Side-chain replacements in a minibinder against tick ketimine reductase mu-crystallin

The binder covered a surface of short helices and neighboring loops on ketimine reductase mu-crystallin from hard ticks (Ixodidae), where nonpolar side chains lay among polar and charged ones. It was a minibinder of 64 residues. All structures and outcomes were computed rather than measured, with each judgment of binding resting on a prediction of the interface.

Target sequence: MLPYPYLSADVVRRCLQSNIRELVRTLEEGLRRFSLGPQGGIVQPVRNTIALQNQNGLLLSMSAHSIDDGILTTKVVTYLPGNKPPLPTIQGNLLLFDAHTGSLKCMMDAVEMTAYRTAAASAVATKYLATENPKILAVFGSGTQAKSHIVVLSTMFDFQDIRIWNHREESALSLVGELMTSHEIRTRFVATAAEAARDADVIVTATSSPKPVLQADWLKEGAHVNAVGAPRLDWQELSSDLMLKSVVYVDSVEGAMSESGDIVQSGARIYAEIGEVVLGTKENRRNETTVFKSLGMAIEDALAAELVYRHAVTERK

Starting binder sequence: MERFAFLGLDPDDDTEDARKLRALLQAAATYQEHGNLTDAEERALRRIFARFGLTQAEIDRLFE

Each trial modified the current lead, meaning the best design up to that point, and was compared with it. The starting design, which could not be placed reliably on the target, served as the first lead.

(1) Leucine in place of Tyr31, in the binder's first helix, was predicted to be damaging. The replacement exchanged an aromatic ring and its hydroxyl for a smaller aliphatic group, but neither design had a dependable position on the target, so contacts could not explain the result.

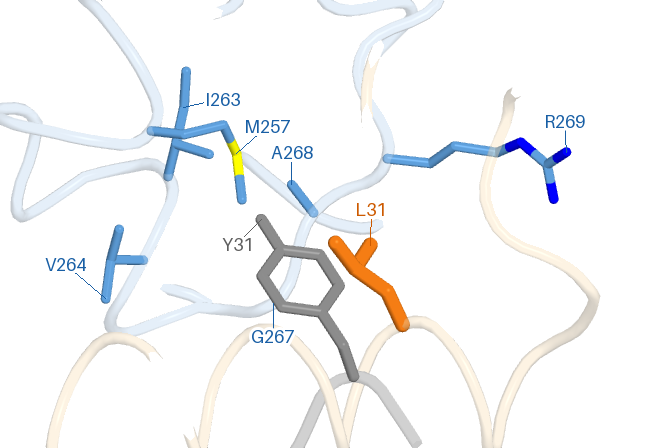
Leucine (orange) in place of binder Tyr31 (gray), with target residues in blue, including Met257, Gly267 and Ala268. These views use one predicted model apiece and draw its polar contacts as dashes; the text goes by what most predictions agree on, which may be fewer bonds.

(2) With tyrosine in place of Leu24 in the first helix and arginine in place of Glu41 in the second, the modelled interaction got weaker. One replacement added bulk and the other reversed a charge. The binder's placement stayed uncertain, and their effects could not be separated.

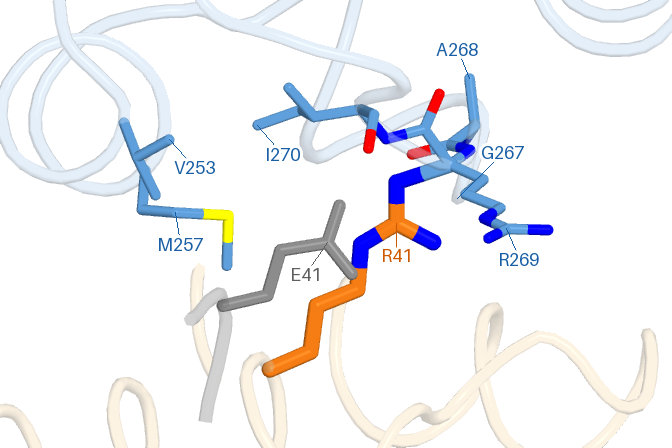
Arginine in place of binder Glu41, with target Met257, Arg269 and Ile270.

(3) Phenylalanine in place of Ile48, in the second helix, was computed to be unfavorable. The side chain remained nonpolar while becoming larger and flatter, but no trustworthy arrangement of the complex emerged to show why that mattered.

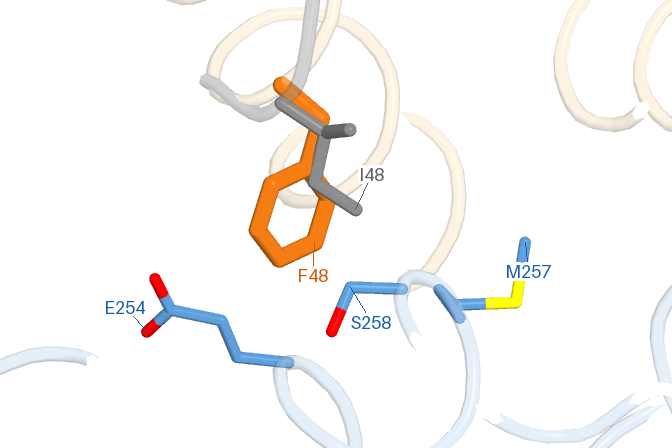
Phenylalanine in place of binder Ile48, with target Glu254, Met257 and Ser258.

(4) Phenylalanine in place of Tyr31 was predicted to be tolerated, with little change either way. The ring, now lacking its hydroxyl, made no consistent contact with the target. The starting design remained the current lead.

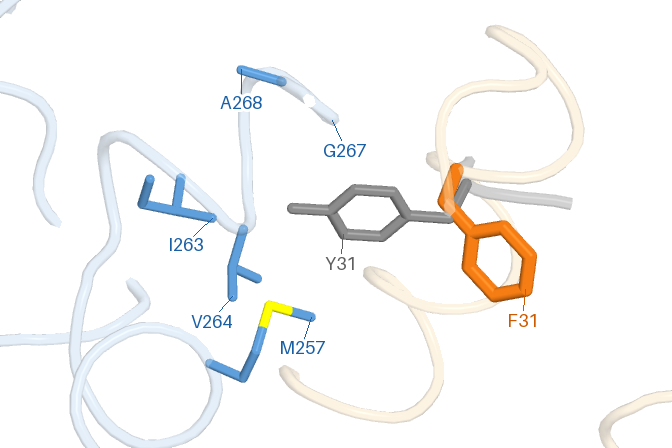
Phenylalanine in place of binder Tyr31, with target Met257, Ile263 and Ala268.

(5) Lysine in place of His34, at the end of the first helix, made the modelled interaction stronger. Whereas the histidine had no reliable position, the lysine hydrogen-bonded to the backbone of target Ser266, perhaps because its long, flexible chain could bring an amino group to a loop carbonyl. This variant became the current lead.

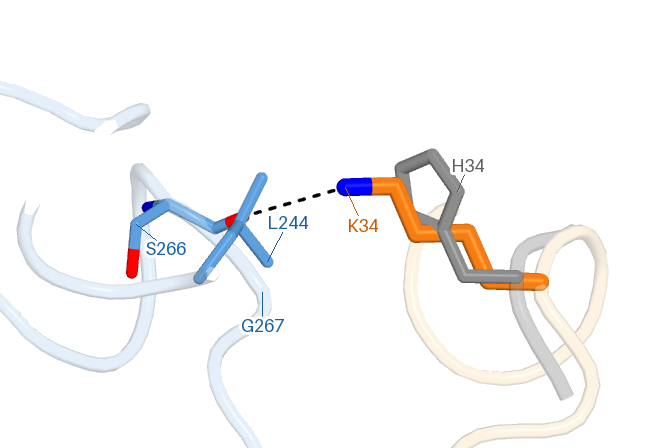
Lysine in place of binder His34, with target Leu244, Ser266 and Gly267.

(6) Phenylalanine in place of Lys20 in the first helix, together with isoleucine in place of Ala40 in the second, was predicted to be severely damaging. In the current lead, Lys20 rested against target Leu233 and Ala40 only grazed target Val253. With both replaced by bulky nonpolar residues, the binder lost its defined placement, and neither replacement could be blamed alone.

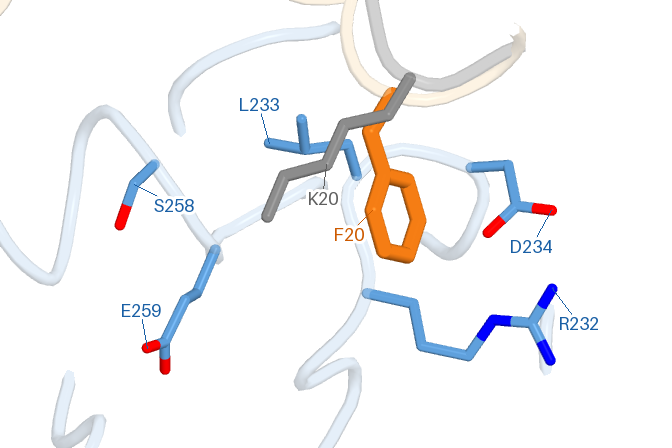
Phenylalanine in place of binder Lys20, with target Arg232, Leu233 and Asp234.

(7) Leucine in place of Tyr31, now alongside Lys34, weakened the modelled interaction. The tyrosine had packed against target Met257, Gly267 and Ala268 and hydrogen-bonded to the backbone of Ile263 and Ala268. The leucine variant could not be positioned with confidence, suggesting that this particular lead depended on the ring's contacts.

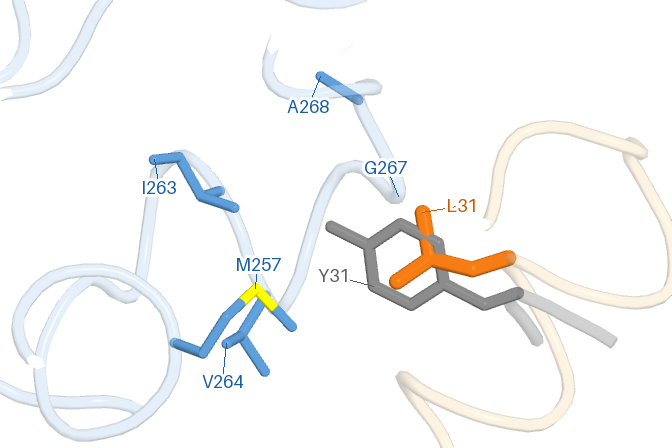
Leucine in place of binder Tyr31, with target Met257, Ile263, Gly267 and Ala268.

(8) The combination of phenylalanine in place of Tyr31 and aspartate in place of Ala40 was computed to be unfavorable. It removed the hydrogen-bonding hydroxyl and introduced a charge where the binder had approached nonpolar target Val253, and the complex became poorly defined. The earlier tolerance of phenylalanine pointed toward the aspartate, although that replacement was not tested alone.

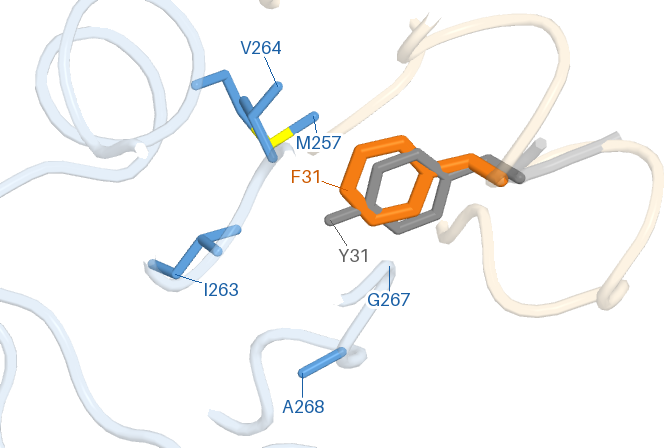
Phenylalanine in place of binder Tyr31, with target Ile263, Gly267 and Ala268.

(9) With isoleucine in place of Ala23, in the first helix, the modelled interaction got much stronger. Alanine had touched target Leu233, while isoleucine kept that contact and also reached Asp234. The larger, branched side chain probably filled space against this loop that a methyl group left open. Ile23 joined Lys34 in the current lead.

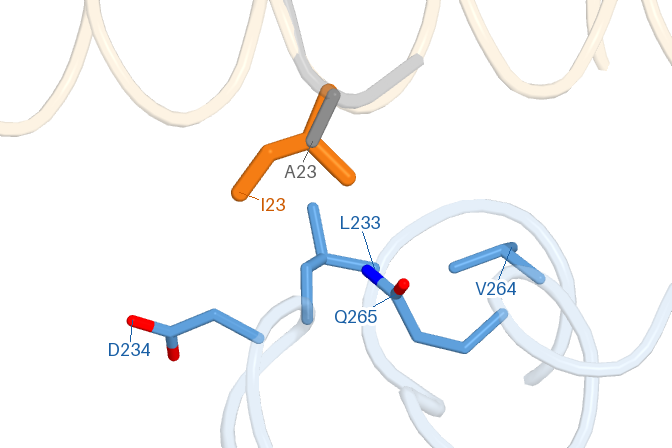
Isoleucine in place of binder Ala23, with target Leu233 and Asp234.

(10) Methionine in place of Leu24 was predicted to be damaging. Either side chain lay against target Leu233, but elsewhere binder Thr38 lost its packing with target Arg269, as did binder Glu41 with target Met257. The longer, unbranched methionine may have shifted how the binder sat.

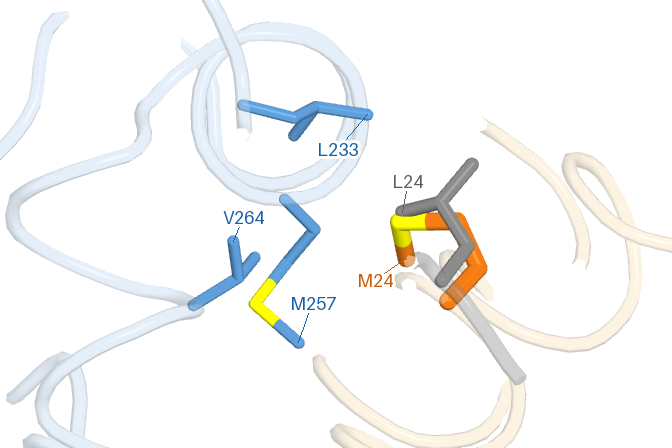
Methionine in place of binder Leu24, with target Leu233, Met257 and Val264.

(11) Phenylalanine in place of Ala40 left the modelled interaction weaker. The ring made fuller contact with target Val253 than alanine had, yet binder Thr38 and Glu41 no longer packed against target Arg269 and Met257, respectively. Its bulk may have gained local contact by lifting neighboring residues away.

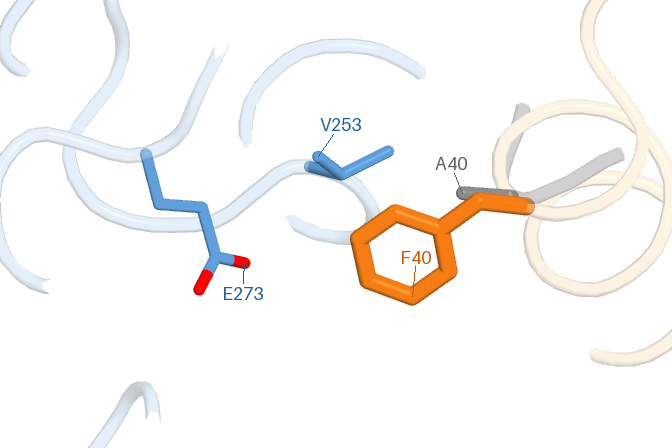
Phenylalanine in place of binder Ala40, with target Val253 and Glu273.

(12) Phenylalanine in place of Tyr31, on the lead carrying Ile23 and Lys34, was computed to be about neutral. The ring still met target Met257 and Gly267, although the Ala268 contact and the backbone hydrogen bonds disappeared. The hydroxyl therefore seemed to contribute little overall, and the current lead was retained.

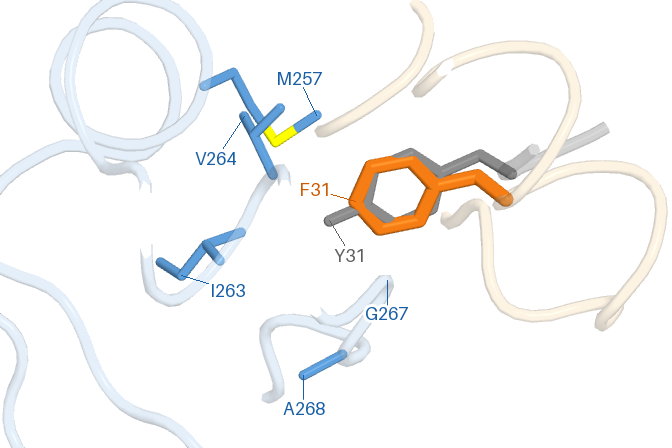
Phenylalanine in place of binder Tyr31, with target Met257, Gly267 and Ala268.

(13) Isoleucine in place of Lys20 was computed to be highly unfavorable. Lysine had lain against target Leu233, and without it the binder had no dependable placement. As in trial 6, a more hydrophobic residue was a poor substitute despite the nonpolar partner. Lysine's reach or charge may have mattered, but the contacts did not establish why.

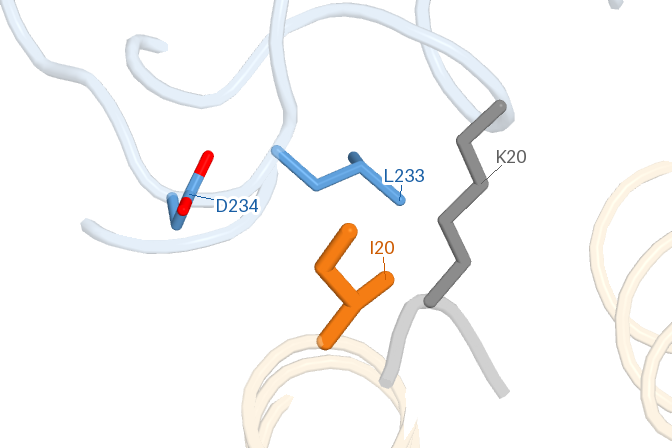
Isoleucine in place of binder Lys20, with target Leu233 and Asp234.

(14) Leucine in place of Tyr31, combined with glutamine in place of Glu41, was predicted to be strongly advantageous. Of the tyrosine's contacts, leucine kept only target Gly267. Glutamine preserved the glutamate's packing against target Met257 and Ile270 and its hydrogen bond to the Ile270 backbone, while adding contact with Arg269 and a hydrogen bond to the Ala268 backbone. Elsewhere, binder Lys34 and Ala40 gained packing against target Leu244 and Val253, respectively, and the backbone of binder Gly35 hydrogen-bonded to target Arg269. Because an amide can donate hydrogen bonds that a carboxylate cannot, glutamine may have taken over the Ala268 site vacated by tyrosine. That would fit leucine's poor showing alone in earlier leads, although neither replacement was isolated in this one. Both were carried forward.

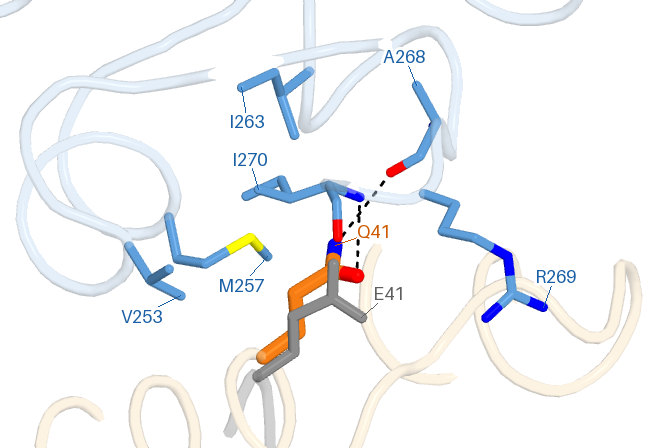
Glutamine in place of binder Glu41, with target Met257, Ala268, Arg269 and Ile270.

The best design overall came from trial 14 and carried Ile23, Leu31, Lys34 and Gln41. Its interface was confidently predicted, and its modelled interaction was much stronger than that of the starting design.

Final binder sequence: MERFAFLGLDPDDDTEDARKLRILLQAAATLQEKGNLTDAQERALRRIFARFGLTQAEIDRLFE

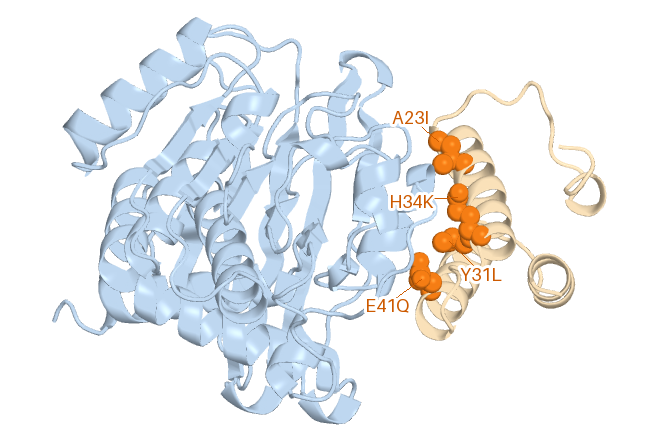
The whole final complex, with the target pale blue, the binder pale orange and the side chains that differ from the start as orange spheres.

The predictions favored a first helix that covered target Leu233 with lysine at binder position 20 and branched nonpolar residues at 23 and 24, while the small Ala27 met target Val264. Along the target loop from Gly267 to Ile270, they favored lysine at 34 and leucine at 31 paired with a neutral amide at 41, supported by binder Gly35, Asn36 and Thr38. In the second helix, Ala40, Ala44, Leu45 and Ile48 formed a nonpolar face over target Val253 and Met257, and Arg47 and Arg51 made salt bridges with target Glu254, although of these only positions 40 and 48 were varied. The predictions disfavored isoleucine at 20, methionine at 24, phenylalanine at 40 or 48, and leucine at 31 in the early leads that retained Glu41. Added hydrophobic bulk was thus favored at position 23, but was no general route to a stronger modelled interaction.